The target is Thermoplasma 50S ribosomal protein L29: MVKIMNDKMKELVRLSSESSALDRDIIEKQLEIKKRIMRVSGLISLYRIKKGSDPPVELLKIRDRLFNEYMKK

The starting binder is an antibody Fv, numbered sequentially along each chain: VH: EVQLVQSGAEVKKPGESLKISCQAFGYSFTSYLIEWIRQMPGQGLEWIGLIVPSYDLTNYNENFKGQATLSADKSSSTAYLQWSSLKASDTAMYFCARSGYIDSDEPDVVYWGQGTMVTVSS VL: DVVMTQTPLSLPVTPGEPASISCTSGQSRLNFLDDSFRHWYLQKPGQSPKLLIYKDSNRASGVPDRFSGSGSGTDFTLKISRVEAEDVGVYFCSQSSITTSTFGQGTKLEIK

Predicted complex (target, then binder):
């Protein structure tokens, strides 16, 4: 009985740790995508300041692609 | 392999100007940023600025505005650092580095050139 | 402005023992509206800095798995599980954005 209870306690701790690690991985990936959106937006802003016009549509499409990826999760 | 090859060491007098080259190999030059960093003897790293070669965009450390000028020649895959009116305190190792570019499937990784030693002495 | 504070500045280590280096990027902007990534570099004597860890925790190509990185809030840490003689040099943390980069003061790792 005591050994069975210790084994169950070990499994419950392991399951909790695995769930916390998965949640952290999801949060880290979302933070990374958000940071990349912010970096592309910074480049777009720098382009507008330095060139006085909108950037090539290719650059705007990169931000849209990253935003769509961010929203899926 | 990604490689940045810089021009050779230079000895300068105060008041002279400097132009260092950084030629890129092993990747699409216009897909990444180039940053410039210097290191005074026995000291840490100072960021000078960056250039986005695909758009000819530059941004500078405020401390070096008016002194440093960054440029790039896309046809030769070469970035340049120019420095006006050198002082003895500008004696340093000057590095170029490839910075990450958002529209890349590759990891956001930085590769460094070998450095260009610039000595400014009376 | 963002200030990178790196500790310790000097790190003597006995071979085979672990080492830990920490950086704090200041309070003002790192996790609120920042577009930056945090990295670790090693500069061996007479060489250019080389990337060890990028984006807090990713090892660069060819970096041994005894090197690991982690970050939380404004703090991020480089750990070496077992220091080897080839690990001597100056370690720099950095924070890079599309508009600026900032470097820590450096940590000189030496063998006792």
């Amino acid at each position: 009985m005591v050994k069975i209870m210790n084994d169950k306690m070990k499994e419950l701790v392991r399951l909790s740790s695995e769930s916390s690690a998965l949640d952290r991985d999801i949060i880290e990936k979302q933070l990374e995508i958000k940071k990349r959106i912010m970096r592309v937006s910074g480049l777009i802003s720098l382009y507008r300041i330095k060139k006085g016009s909108d950037p090539p549509v290719e650059l705007l499409k990169i931000r849209d692609r990253l935003f769509n990826e961010y929203m899926k999760k | 392999e990604v490689q940045l090859v810089q021009s050779g060491a230079e000895v300068k007098k105060p008041g002279e100007s400097l132009k260092i080259s950084c030629q890129a190999f092993g990747y699409s030059f216009t897909s990444y940023l180039i940053e410039w960093i210097r290191q005074m003897p026995g000291q840490g790293l100072e960021w000078i600025g960056l250039i986005v070669p695909s758009y000819d965009l530059t941004n500078y450390n405020e401390n070096f505005k008016g002194q440093a000028t960054l440029s790039a020649d896309k046809s030769s895959s070469t970035a340049y650092l120019q420095w006006s009116s050198l002082k003895a305190s500008d004696t340093a190792m000057y590095f170029c580095a490839r910075s990450g570019y958002i529209d890349s499937d590759e990891p956001d990784v930085v590769y460094w050139g070998q450095g260009t030693m610039v000595t400014v002495s009376s | 402005d963002v200030v990178m504070t790196q500790t310790p500045l000097s790190l003597p280590v006995t071979p085979g023992e672990p080492a830990s280096i920490s950086c704090t990027s200041g309070q003002s902007r790192l996790n609120f509206l920042d577009d930056s990534f945090r990295h670790w570099y090693l500069q061996k004597p007479g060489q250019s800095p080389k990337l060890l860890i990028y984006k807090d925790s990713n090892r660069a190509s060819g970096v041994p798995d005894r090197f690991s990185g982690s970050g939380s809030g404004t703090d991020f840490t480089l750990k070496i599980s077992r220091v080897e003689a080839e690990d001597v040099g100056v370690y720099f943390c950095s924070q890079s954005s599309i508009t600026t980069s900032t470097f820590g003061q450096g940590t000189k790792l030496e063998i006792k």

The site is mostly helical. On the target, basic K35, R36, R39, K50, K51 and R65 and acidic E32 lie among the nonpolar side chains of M38, V40, L43, L46, Y47, P56, L59, I62 and L66. All structures and binding effects described here come from computation, not experiment. Each design is built on, and compared with, the best so far, called the template.

## Design 1: CDR-H2 and CDR-L3

The VH Y55F, VL I98P variant is predicted to bind about as well as the template. F55 loses a backbone hydrogen bond with target K51 but still packs against target Y47, P56 and L59, suggesting that the ring matters more than the hydroxyl. P98 adds target R39 and L43 to the existing G42 contact, without evident benefit.

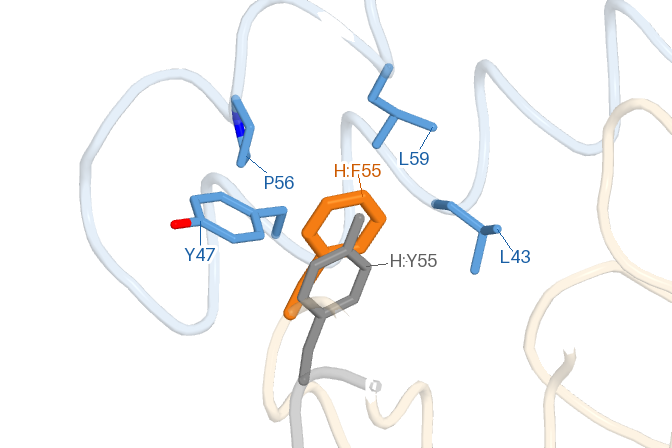
VH Y55F with target L43, Y47, P56 and L59; in close-ups, old side chains are gray, new ones orange and target residues blue. Each close-up shows one of several predicted models, with close polar atoms joined by dashes; some don't hold up in repeat predictions, and the text doesn't count them.

## Design 2: CDR-H2

For VH T58V, the predicted binding outlook is neutral. Valine swaps a hydroxyl for a methyl group and keeps the backbone hydrogen bond with target K50, which evidently does not need threonine.

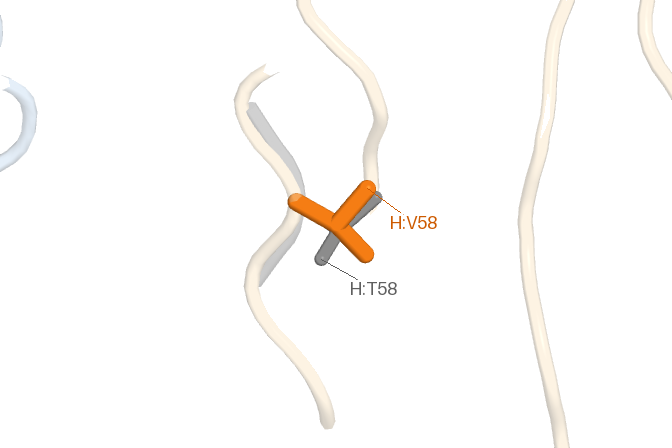
VH T58V, with no target residue near enough to draw.

## Design 3: CDR-H2 and CDR-L1

If we introduce VH L57M, VH T58A and VL D34Q, we expect steady binding. M57 remains against target L46, Y47 and K50, trading K51 for L43, and A58 keeps the backbone bond. Q34 gives up a salt bridge to target K35, perhaps offset by a new one between VH D103 and target R36.

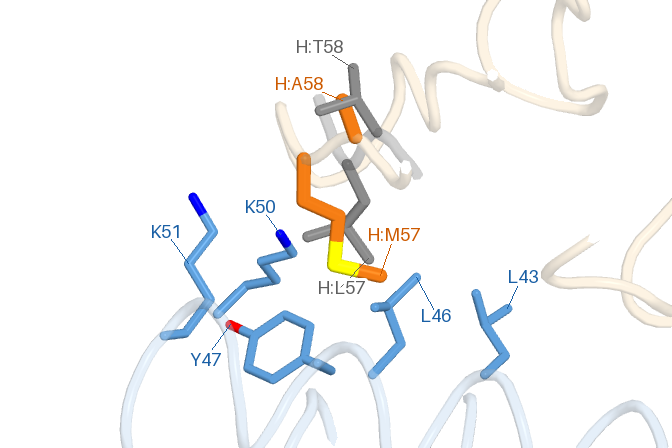
VH L57M and T58A with target L43, L46, Y47, K50 and K51.

## Design 4: CDR-H3 and CDR-L1

Relative to the template, VH I102L, VH D103R and VL S36F make a poorer predicted binder. The pose shifts, and L102 leaves target R36, R39 and V40 for L43. D103's salt bridge to target R65 and S36's backbone bond with target K35 disappear, and neither replacement finds a stable contact. Arginine may be repelled by this basic surface, although any of the mutations could contribute.

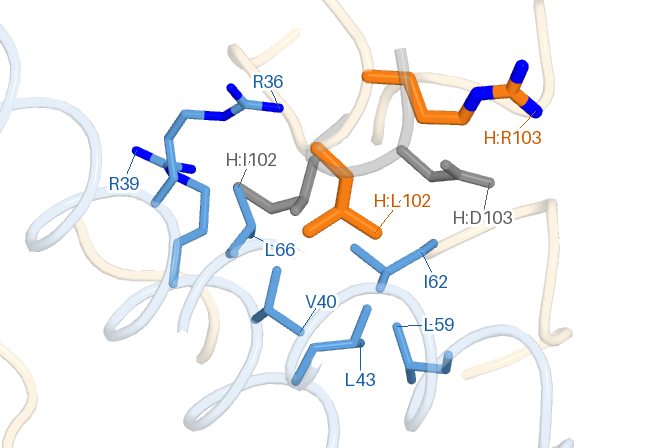
VH I102L and D103R with target R36, R39, V40, L43, L59, I62 and L66.

## Design 5: CDR-L3

VL S96N merits a look because it improves predicted binding. Serine only grazes target R39, whereas the longer asparagine forms a backbone hydrogen bond with it. VL D35 also gains a backbone bond with that arginine, and VH D105 forms a salt bridge to target R36. Better polar pairing of these arginines probably explains the gain. This design becomes the template.

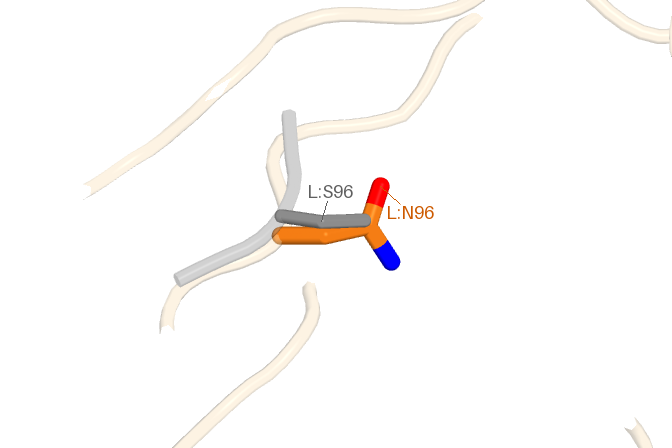
VL S96N, with no target residue close enough to show.

## Design 6: CDR-H2

The VH Y55E variant is predicted to be far less able to bind. In the template, Y55 lies against target L43, Y47, P56 and L59 and hydrogen-bonds with target K51 and E58. The variant has no reliable modelled pose. Unlike phenylalanine, glutamate removes the ring and brings negative charge to a nonpolar patch beside an acid, a likely reason for the loss.

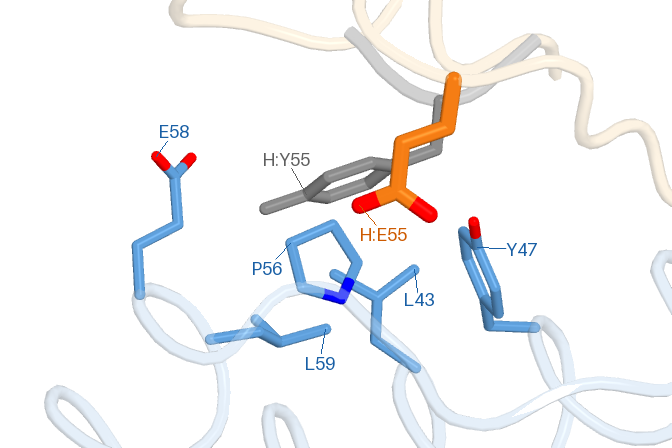
VH Y55E laid onto the template's pose, with target L43, Y47, P56, E58 and L59.

## Design 7: CDR-H3 and CDR-L3

With VH D105E and VL S97G, the computed outlook is unchanged binding. The longer acid preserves the salt bridge to target R36, and glycine, like serine, only brushes target R39. The template still carries only VL S96N.

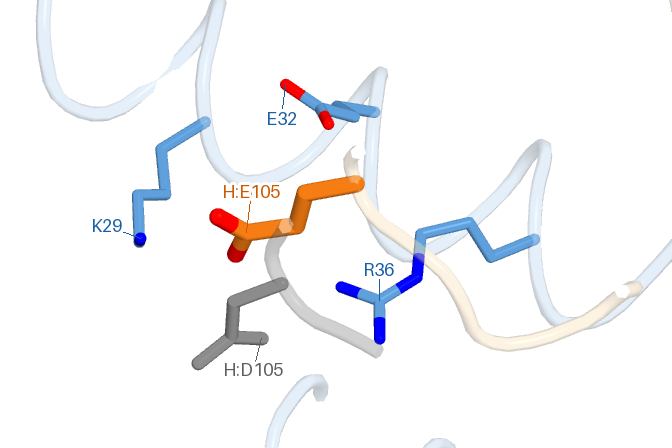
VH D105E with target K29, E32 and R36.

## Design 8: CDR-H3, CDR-L1 and CDR-L3

Introducing VH S104P, VL F37Y and VL T99S gives tighter predicted binding. Y37 retains the ring's packing against target K35 and R39, and its added hydroxyl offers a partner for target E32 and R36, both now hydrogen-bonded. P104 makes little contact but may stiffen its loop, while S99 stays against target L46. VH G100 and Y101 gain backbone bonds with target R39, although the salt bridge from VH D105 is lost. The credit cannot be divided here, and all three mutations enter the template.

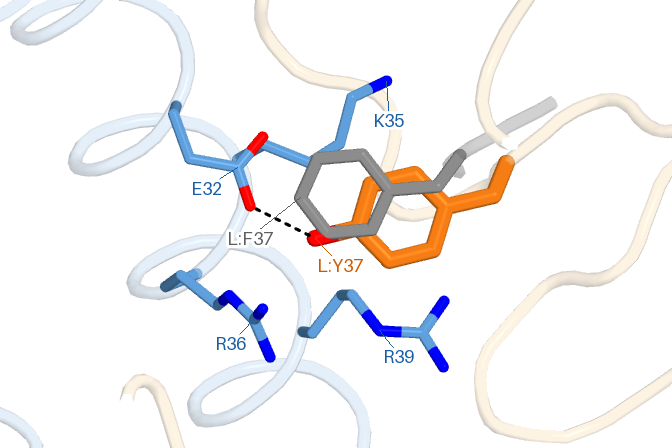
VL F37Y with target E32, K35, R36 and R39.

## Design 9: CDR-L1 and CDR-L3

Compared with this template, VL Y37F and VL S97L yield a much poorer predicted binder. F37 loses the hydrogen bonds to target E32 and R36 and the packing against K35. L97 finds no lasting contact, and VH G100 and Y101 lose their bonds with target R39. The missing hydroxyl is a plausible cause, as is leucine's bulk.

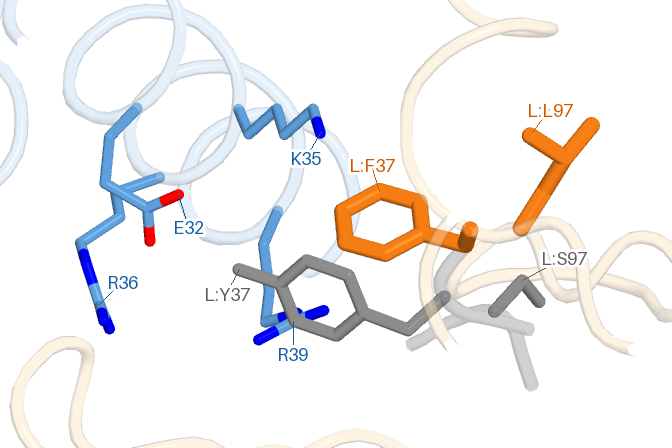
VL Y37F and S97L with target E32, K35, R36 and R39.

## Design 10: CDR-H3 and CDR-L1

The combination of VH Y101I, VH D103N and VL S36N merits a look because it leaves predicted binding about level. I101 loses packing against target L43 and a backbone bond with R39, and N103 loses one with target R36. N36 keeps its backbone bond with target K35. The contacts do not explain why the losses cost so little.

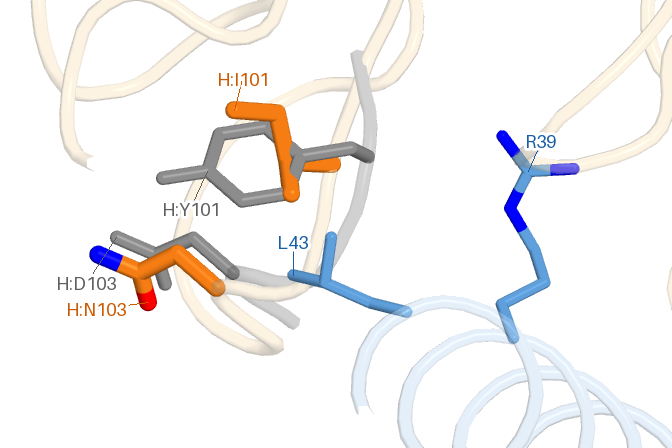
VH Y101I and D103N with target R39 and L43.

## Design 11: CDR-H2, CDR-H3 and CDR-L3

The VH V52F, VH D103Y, VL S97D variant is expected to bind far less well. F52 still meets target L43, but VH Y55 no longer does. Y103 trades the bond with target R36 for packing against I62, and D97 has no persistent partner. Two larger rings may crowd the interface, although no mutation is tested alone.

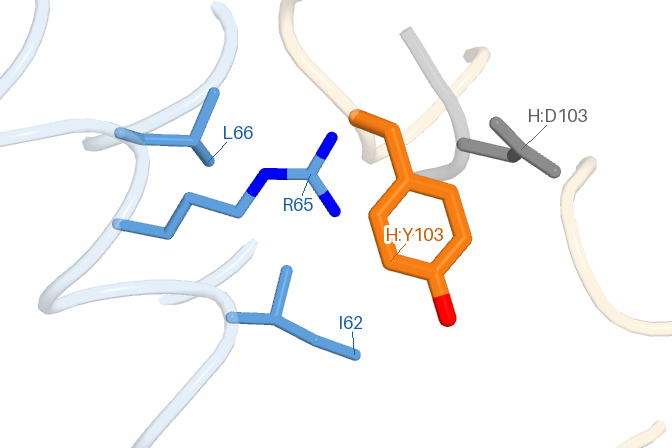
VH D103Y with target I62, R65 and L66.

## Design 12: CDR-L3

For VL S99T, the predicted outlook is neutral. Both residues pack against target L46, so the methyl group appears optional. Hydrogen bonds from VH N59 to target K50 and from VH G100 and Y101 to target R39 vanish at little apparent cost. The template keeps S99.

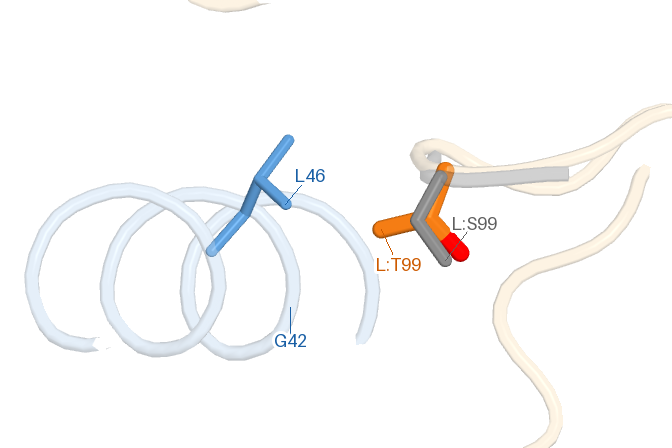
VL S99T with target G42 and L46.

## Design 13: CDR-H3 and CDR-L3

If we introduce VH Y101R together with VL S99T, we expect tighter binding. T99 still touches target L46, and its neutrality alone points to Y101R, at least in this pairing. Yet R101 gives up tyrosine's contacts with target R39 and L43 and makes no stable ones. The benefit may be indirect: VH Y55 regains its backbone bond with target K51, and VH D103 again packs against target I62. Both mutations join the template.

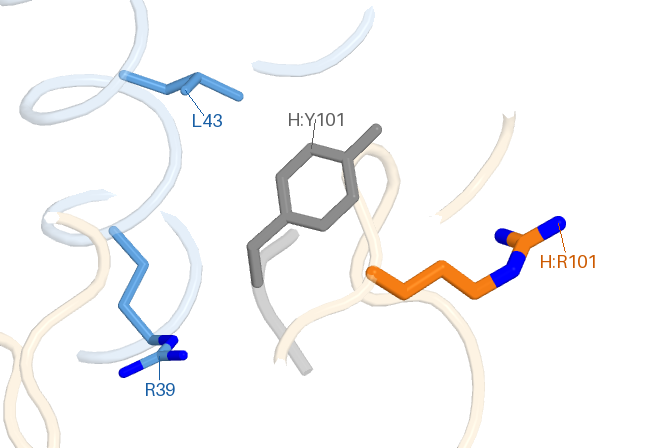
VH Y101R with target R39 and L43.

## Design 14: CDR-H3 and CDR-L1

Relative to the template, VH I102Y and VL F32D produce a far poorer predicted binder. I102 had packed against target L43, while F32 only skimmed target K34. No dependable pose emerges for the variant. Tyrosine may be too large, or aspartate may unsettle CDR-L1.

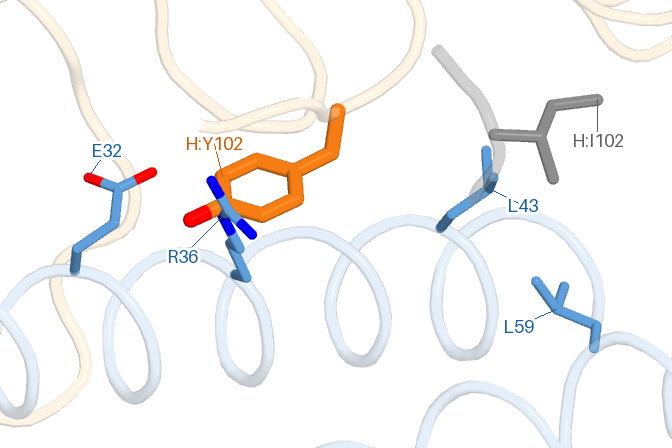
VH I102Y laid onto the template's pose, with target E32, R36, L43 and L59.

## Design 15: CDR-H3 and CDR-L1

The pair VH P104S and VL N31E merits a look because it impairs predicted binding. In this template, P104 packs against target R36, V40 and L66 and shares a backbone bond with R36, whereas serine scarcely reaches R36. E31 gains only a glancing contact with target K34. Losing proline's rigid, nonpolar ring is the likelier cause.

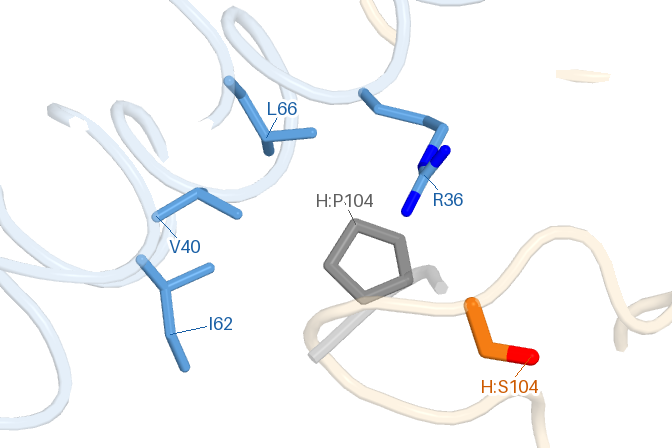
VH P104S with target R36, V40, I62 and L66.

## Design 16: CDR-H3 and CDR-L1

The VH P104S, VL Y37F variant is predicted to bind much more weakly. S104 keeps the backbone bond with target R36 but loses proline's packing. F37 stays against target K35 and R39 but loses E32, and the salt bridge from VH D103 to target R65 breaks. The drop exceeds that of design 15, again suggesting that the hydroxyl matters.

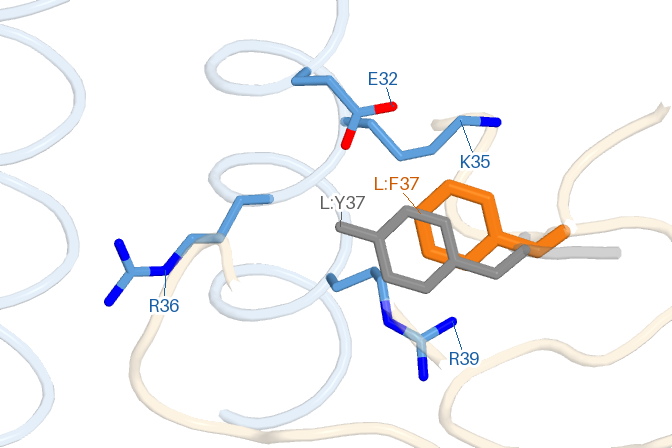
VL Y37F with target E32, K35, R36 and R39.

## The final design

Design 13 is the best overall and is predicted to bind far better than the start, with a confidently modelled interface. It carries VH Y101R and S104P and VL F37Y and S96N, with VL 99 back to threonine.

Its sequence is: VH: EVQLVQSGAEVKKPGESLKISCQAFGYSFTSYLIEWIRQMPGQGLEWIGLIVPSYDLTNYNENFKGQATLSADKSSSTAYLQWSSLKASDTAMYFCARSGRIDPDEPDVVYWGQGTMVTVSS VL: DVVMTQTPLSLPVTPGEPASISCTSGQSRLNFLDDSYRHWYLQKPGQSPKLLIYKDSNRASGVPDRFSGSGSGTDFTLKISRVEAEDVGVYFCSQNSITTSTFGQGTKLEIK

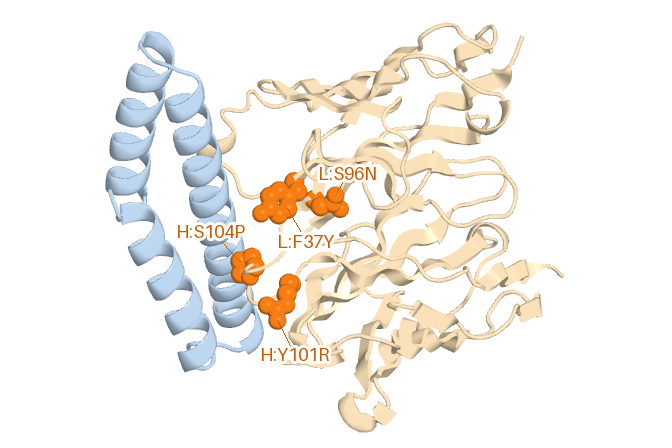
The final complex, with the target pale blue, the binder pale orange and side chains that differ from the start as orange spheres.

On the target's nonpolar surface, the predictions favor an aromatic ring at VH 55 against Y47, P56 and L59, leucine or methionine at VH 57 against L46 and Y47, isoleucine at VH 102 against L43, and proline at VH 104 against V40 and L66.

For the target's charged residues, they favor tyrosine at VL 37 to bond with E32 and pack against K35 and R39, and asparagine at VL 96 to engage R39. Aspartate at VH 103 pairs with target R65, although asparagine is tolerated in one combination. Arginine at VH 101 is favored for reasons that remain unclear, while VH 58 and VL 99 accept conservative changes.

The clearest mutation to avoid is glutamate at VH 55. The predictions also disfavor combinations that remove the VL 37 hydroxyl or the VH 104 proline, place large residues at VH 103, replace VH I102, or put leucine or aspartate at VL 97.